User: The target is a YceI-like lipid/polyisoprenoid-binding protein from Pseudonocardiaceae: MSDPATTTGTVEIPAEGGYRIDPEHSTISFVTRHVFGLAPVRGTFSLAEGHIEVAEPLSASSARATIPAASVDTRNAARDTTVRSAQYLDAENHPHIGFVSTGLSHGDGGWVLNGELTVRGVTRPLAVRVERASAGGGTLRLRASAEVDRYAFGITAMKGMTGRRLTMTLAVTAVRSPE

The starting design is a 77-residue minibinder: SEEEEEQIKKAMLALVKALDMYPDIPPLPGSKRAKYLKKSPEEKEAALREILKKVGITDPKIIEKIIKLFQKYYPNQ

Predicted starting complex, target first:
Amino acid sequence: MSDPATTTGTVEIPAEGGYRIDPEHSTISFVTRHVFGLAPVRGTFSLAEGHIEVAEPLSASSARATIPAASVDTRNAARDTTVRSAQYLDAENHPHIGFVSTGLSHGDGGWVLNGELTVRGVTRPLAVRVERASAGGGTLRLRASAEVDRYAFGITAMKGMTGRRLTMTLAVTAVRSPE
Amino acid sequence: SEEEEEQIKKAMLALVKALDMYPDIPPLPGSKRAKYLKKSPEEKEAALREILKKVGITDPKIIEKIIKLFQKYYPNQ
Repeated sequence: MSDPATTTGTVEIPAEGGYRIDPEHSTISFVTRHVFGLAPVRGTFSLAEGHIEVAEPLSASSARATIPAASVDTRNAARDTTVRSAQYLDAENHPHIGFVSTGLSHGDGGWVLNGELTVRGVTRPLAVRVERASAGGGTLRLRASAEVDRYAFGITAMKGMTGRRLTMTLAVTAVRSPE
Repeated sequence: SEEEEEQIKKAMLALVKALDMYPDIPPLPGSKRAKYLKKSPEEKEAALREILKKVGITDPKIIEKIIKLFQKYYPNQ
């Protein structure tokens, strides 16, 4: 078998080793709901860098990523300025959003990557559900989701009018690193 | 009540749409929001009442609750 990846339903098991996240081919999307849940707002963040270590057993695998807070893009420059401000992300004083995994487990709902998310200098647990994974030619492609509660990070501006919870969708491409 | 709360939320959305008052967007010159913000306190309140009438809200007690809630986020100055 020249391809070490193994398929288990919607999640292929990639070859062991390190993979560098490719920011150009990775996307972080979010949806939240303003005005008491009635007005959807969509946007994206970019990934600055990240690494995925695929281990044996797979549950020993890990991941980390860095996201520039200033990369928020709701396709509305005025909104983006507000979101970067001290009342929200405070990107000037906290330029990096970080994720560091603490474990990978398989349960009733599939694979979950647990970790710690740091936003605006506050660190909180985050569970990332891995929904799809494909591997081939030294490339790993993942689709994952998570829910972020901004109040947990002390971002409490405009309660009710600005959405509390953000649904995150991650489309990550990572390329196998030699050595 | 649940029915009253839902009516109030929908009314708030109607006001936000009519006045371009999304909470994370600052006023733009020449916008409906900018024009509203130039009104006197009495004219601002009259504008809110007119919008509420257009969307079919006629109960005075509910109207007052909506106006008080809106003014919590956008004070009538």

Where do they meet?

Reply: The site spans target loop residues V35, F36, N76 and M158 to T162, strand residues H34, L38 and A39, and helical A78, R79 and T82. The binder covers it with helices 1 and 4 and nearby loops. All structures and changes in binding described here are computed, not measured. Each design is compared with the reference, the best so far, initially the starting sequence.

User: What does Y to E at position 22 do?

Reply: Binder Y22, in a loop, has no lasting target contact. The design is a far poorer predicted binder, with no reliable placement on the target. The aromatic ring may support the neighbouring contact residues in a way glutamate cannot.

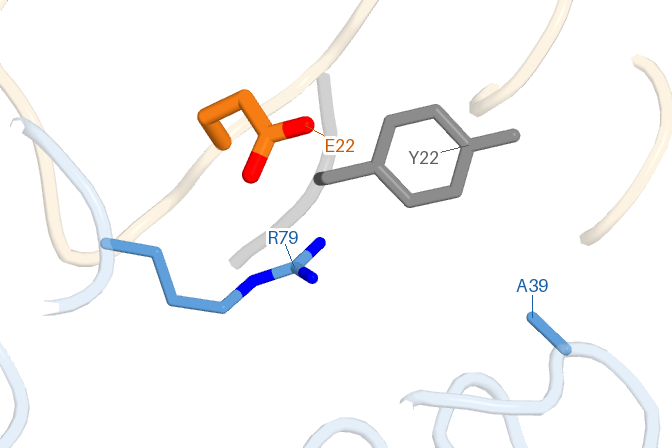
Y to E at position 22, overlaid on the reference pose near target A39 and R79, with the old side chain gray, the new one orange and target residues blue. The close-ups each come from a single predicted structure, whose polar contacts are dashed; the discussion ignores those that don't recur across predictions.

User: And P to F at position 23?

Reply: This loop proline rests against target M158 and M161. Phenylalanine makes a much poorer predicted binder whose docking is uncertain. It is hydrophobic too, but probably too bulky, and lacks proline's backbone restraint.

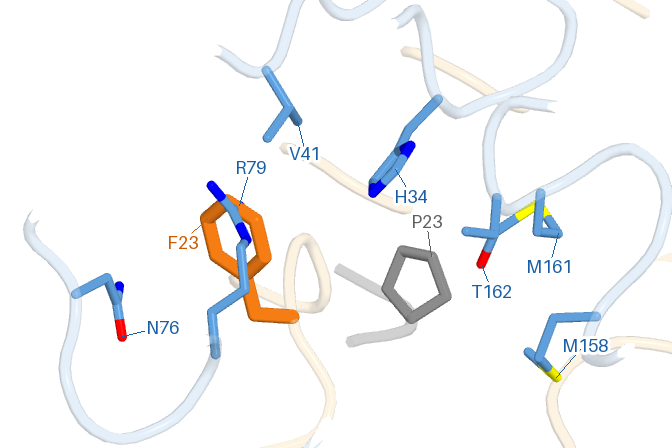
P to F at position 23, overlaid on the reference pose, with target residues including H34, M158 and M161.

User: What about K to Q at position 9?

Reply: Binder K9, in helix 1, lies against target F36. The result is a far poorer predicted binder, without a dependable pose. Lysine's long aliphatic stem and positive tip may suit that ring better than a shorter, neutral amide.

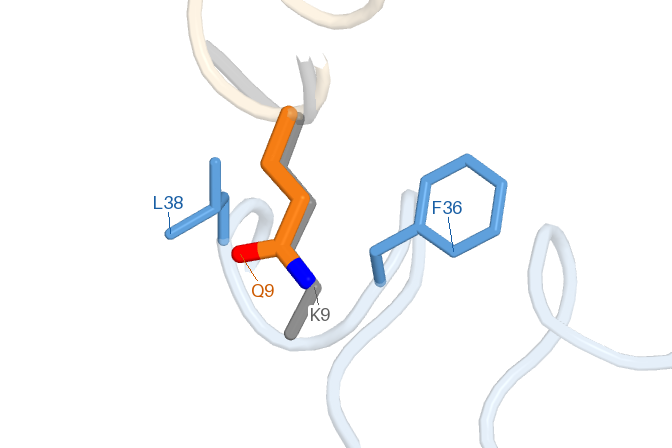
K to Q at position 9, overlaid on the reference pose beside target F36 and L38.

User: How does P to A at position 26 fare?

Reply: Loop residue P26 touches target A78. With alanine, the design is a much poorer predicted binder and cannot be placed with confidence. Proline likely provides both a nonpolar contact and loop stiffness.

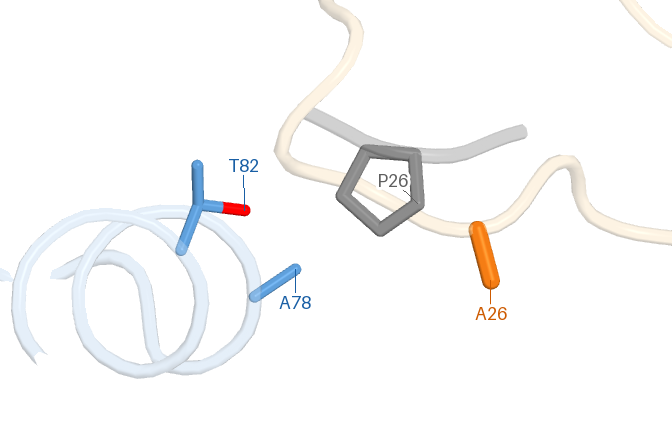
P to A at position 26, overlaid on the reference pose near target A78 and T82.

User: Suppose it is K to F at position 9?

Reply: This replaces the same lysine beside target F36. It too is a far poorer predicted binder, with an unresolved pose. Neither an amide nor an aromatic ring substitutes, suggesting that lysine's reach, flexibility or charge matters.

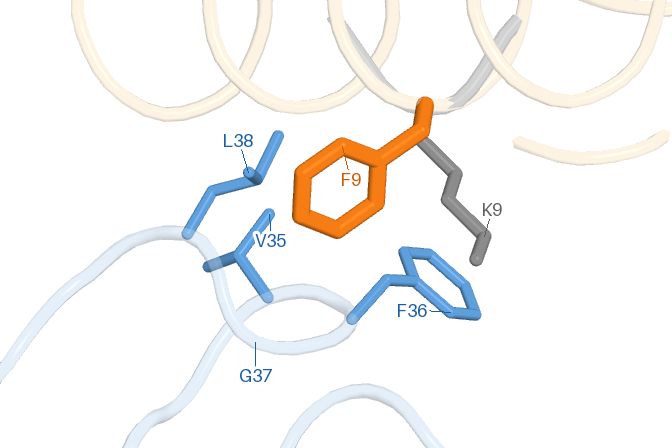
K to F at position 9, overlaid on the reference pose near target V35, F36, G37 and L38.

User: What happens with I to M at position 25?

Reply: Binder I25, in the loop, leans on target R79. Methionine gives a poorer predicted binder, and its position on the target is unclear. Branched isoleucine may hold the loop more firmly than a flexible chain.

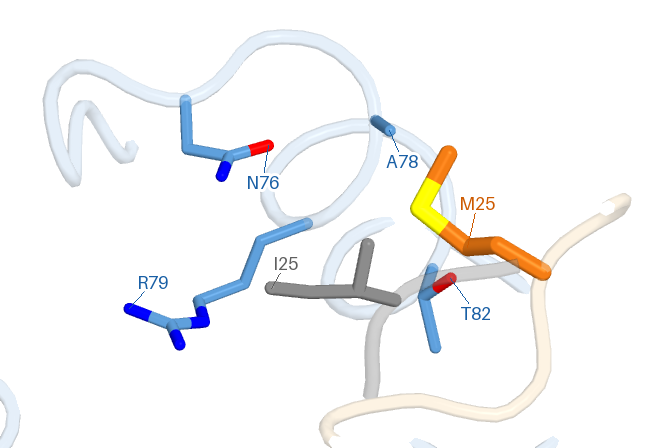
I to M at position 25, overlaid on the reference pose near target N76, A78, R79 and T82.

User: How about P to A at position 27 with L to Q at position 28?

Reply: Neither loop residue keeps in contact with the target. Together the mutations yield a better predicted binder, which becomes the reference. A27 still makes no regular contact, while Q28 just grazes target A78. The loop may settle more favorably, but neither mutation can be credited alone.

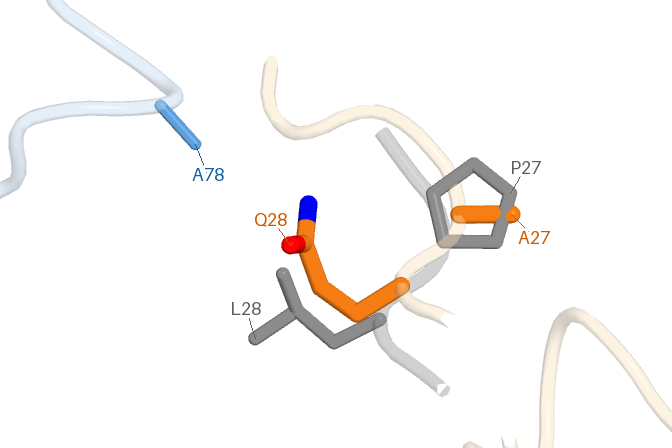
P to A at position 27 and L to Q at position 28, with target A78.

User: And V to A at position 55?

Reply: Binder V55, in helix 3, is off the interface. This design is a poorer predicted binder. Alanine is off the interface too, so the smaller side chain perhaps weakens the binder's internal packing.

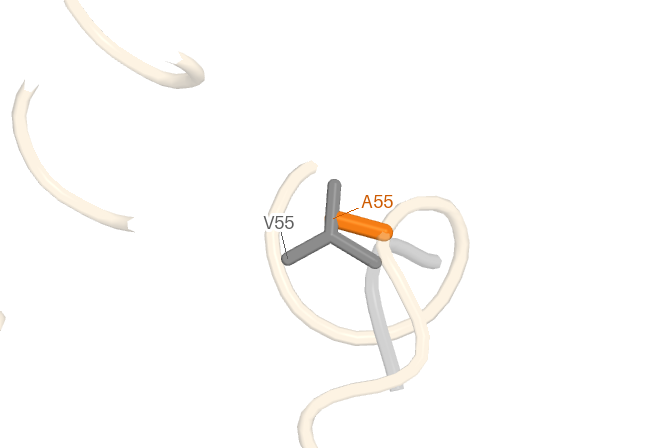
V to A at position 55, with no target residue close enough to show.

User: What does K to E at position 17 do?

Reply: K17, in the binder's helix 1, has no persistent target partner. Reversing its charge produces a better predicted binder, and the mutation is carried forward. E17 has no partner either, so contacts do not explain the gain, though charge balance might.

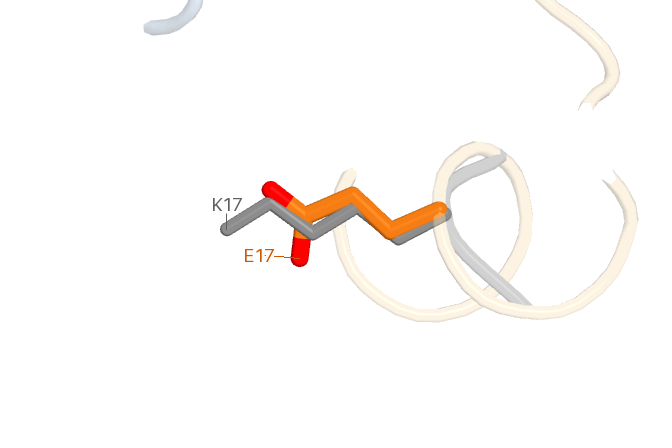
K to E at position 17, with no target residue near enough to draw.

User: Then E to Y at position 17?

Reply: The glutamate makes no stable target contact. Tyrosine leaves a far poorer predicted binder, lacking a trustworthy pose. Glutamate, lysine and tyrosine rank in that order, so flexible charged groups, especially an acidic one, may suit this spot better than a bulky ring.

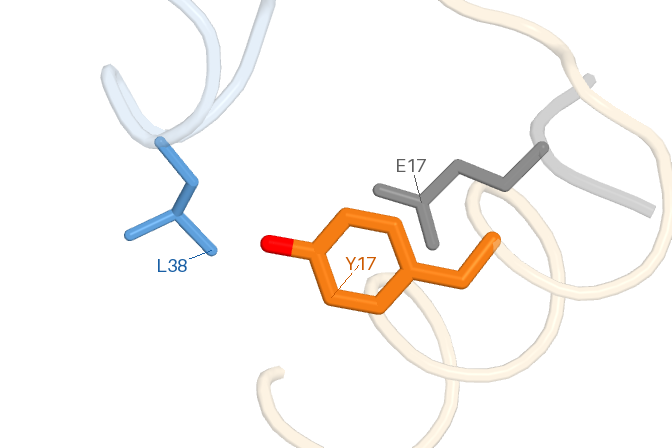
E to Y at position 17, with target L38.

User: What about R to K at position 33?

Reply: Binder R33, in helix 2, does not engage the target. The lysine version is a better predicted binder and takes over as the reference. It keeps the positive charge and also stays off the target, leaving the gain unexplained by contacts.

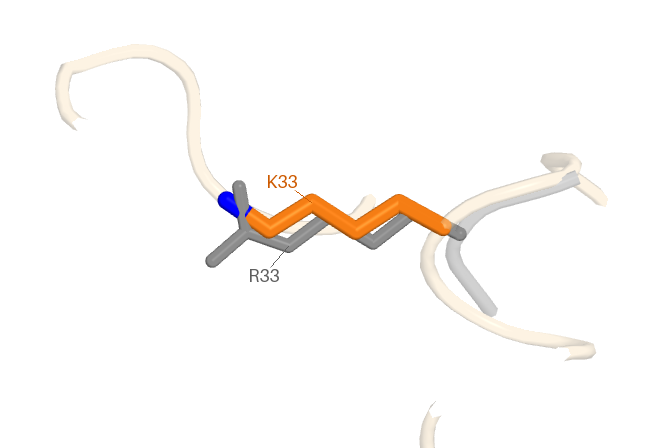
R to K at position 33, with no target residue within drawing range.

User: And K to A at position 38?

Reply: Binder K38, also in helix 2, has no sustained target contact. The design is a comparable predicted binder, so the reference stands. Alanine gains no partner, and although binder P23 now touches target T162, that brings no evident benefit.

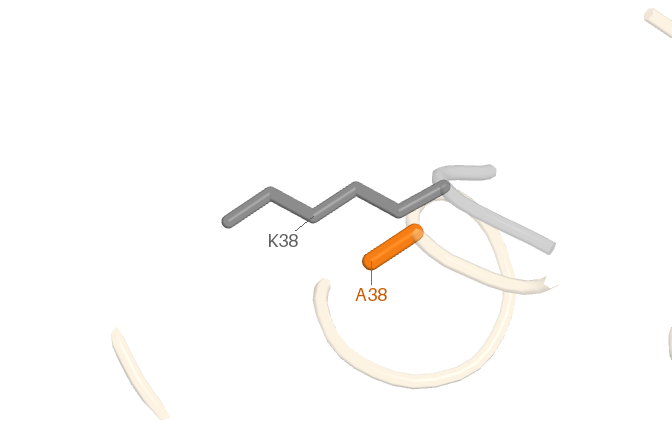
K to A at position 38, with no target residue nearby to show.

User: How does L to K at position 13 fare with L to F at position 69?

Reply: L13, in helix 1, contacts target V35 and L38, while L69, in helix 4, contacts F36. The pair makes a much poorer predicted binder. K13 retains target L38 but loses V35, and F69 still meets F36. Binder M12 gains target M161, while binder Y73 stops resting against K159. Charge on a hydrophobic patch or crowding around F36 could be responsible, but the mutations are not separated.

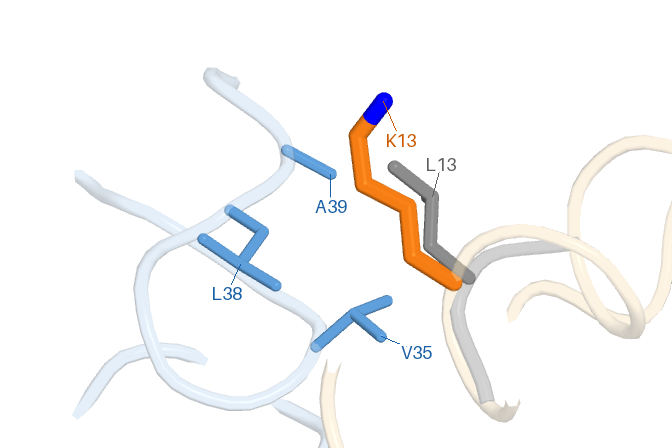
L to K at position 13, with target V35, L38 and A39.

User: What about P to E at position 26?

Reply: This is again the proline against target A78. A far poorer predicted binder results. E26 makes a hydrogen bond involving backbone with target T82, but the A78 contact is gone. As with alanine, losing proline's shape and rigidity is the likely cost.

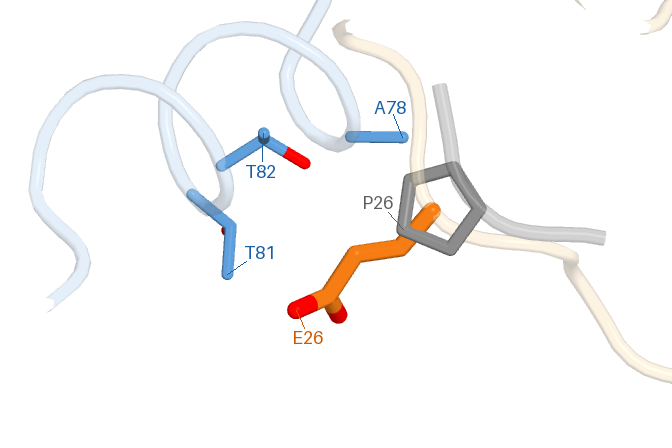
P to E at position 26, with target A78, T81 and T82.

User: And E to L at position 6 with V to A at position 55?

Reply: E6, in helix 1, only brushes target L38, and V55 is off the interface. This is about as good a predicted binder as the reference, which stays. Neither new residue holds a target contact. Alanine at 55 hurt on its own, so L6 may compensate, but the reference has also changed since then.

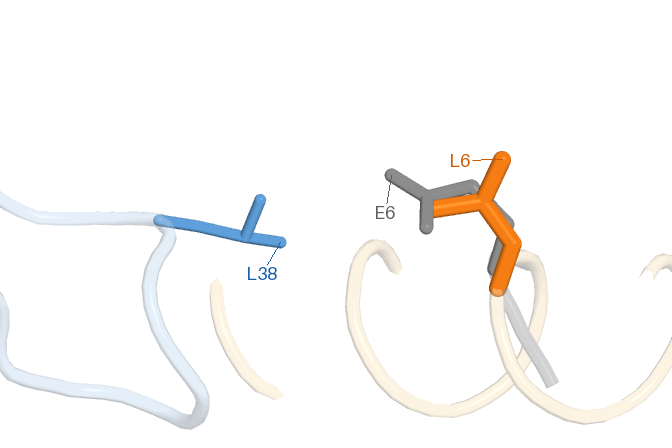
E to L at position 6, with target L38.

User: What does A to G at position 11 do?

Reply: Binder A11, in helix 1, makes no consistent target contact. Predicted binding is essentially unchanged, and alanine stays. Glycine adds no contact, and although it often destabilizes helices, it seems tolerated here.

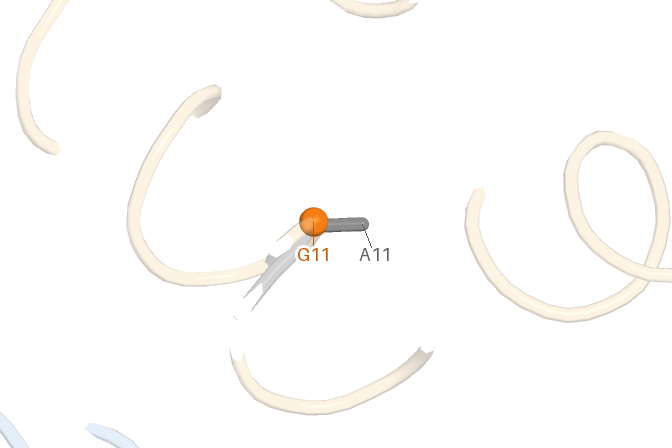
A to G at position 11, with no target residue close enough to draw.

User: How about I to V at position 51?

Reply: Binder I51, in helix 3, is clear of the target. Valine gives a similar predicted binder and is not kept. It too stays clear, while binder P23 gains target T162 and binder Y73 loses its packing with K159. These shifts may be minor or may cancel.

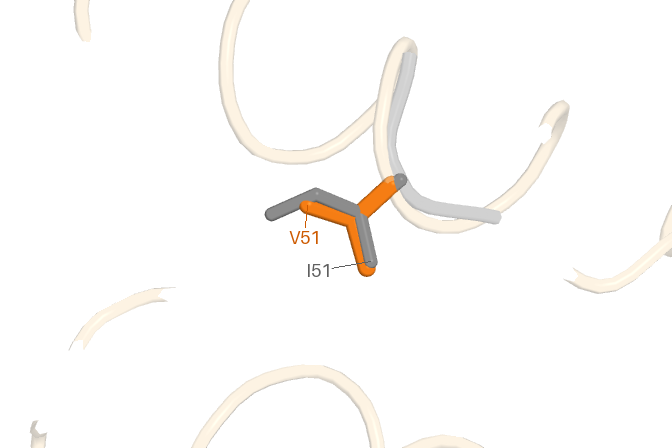
I to V at position 51, with no target residue in range to show.

User: Which design is best overall?

Reply: The best carries E17, A27, Q28 and K33. It is a far better predicted binder than the start, with a confidently modelled interface whose main contacts are nearly unchanged. Its sequence is: SEEEEEQIKKAMLALVEALDMYPDIPAQPGSKKAKYLKKSPEEKEAALREILKKVGITDPKIIEKIIKLFQKYYPNQ

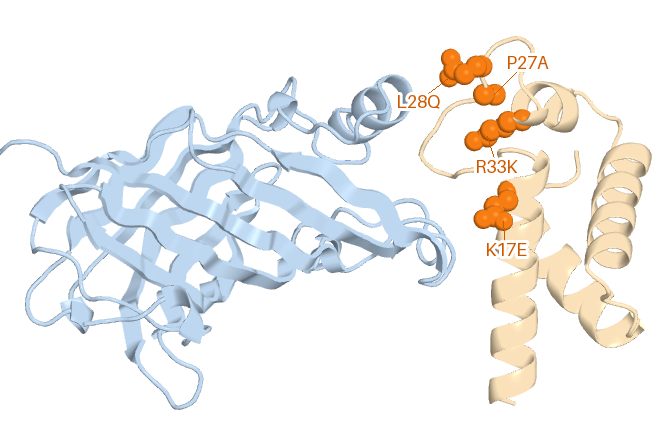
The final complex, with the target pale blue, the binder pale orange and side chains that differ from the start as orange spheres.

User: What does this target want from a binder?

Reply: The predictions favor nonpolar cover for its hydrophobic residues. Binder K9, M12, L69 and Y73 surround target F36, L13 and V16 cover V35, and L13 also reaches L38. Binder P23 and Y73 meet target M158 and M161, with Y74 also against M161. For polar anchoring, binder Y73 hydrogen-bonds to the backbone of target K159, while acidic D24 forms a salt bridge with target R79 and hydrogen bonds with H34 and, through backbone, T82. Several of these roles rest on modelled contacts alone.

The predictions also favor keeping the binder's lysine at 9, tyrosine at 22, prolines at 23 and 26, and branched isoleucine at 25 against target R79. They argue against tyrosine at 17, alanine alone at 55, and K13 combined with F69. The predicted gains come from positions with little or no target contact, leaving the central interface intact.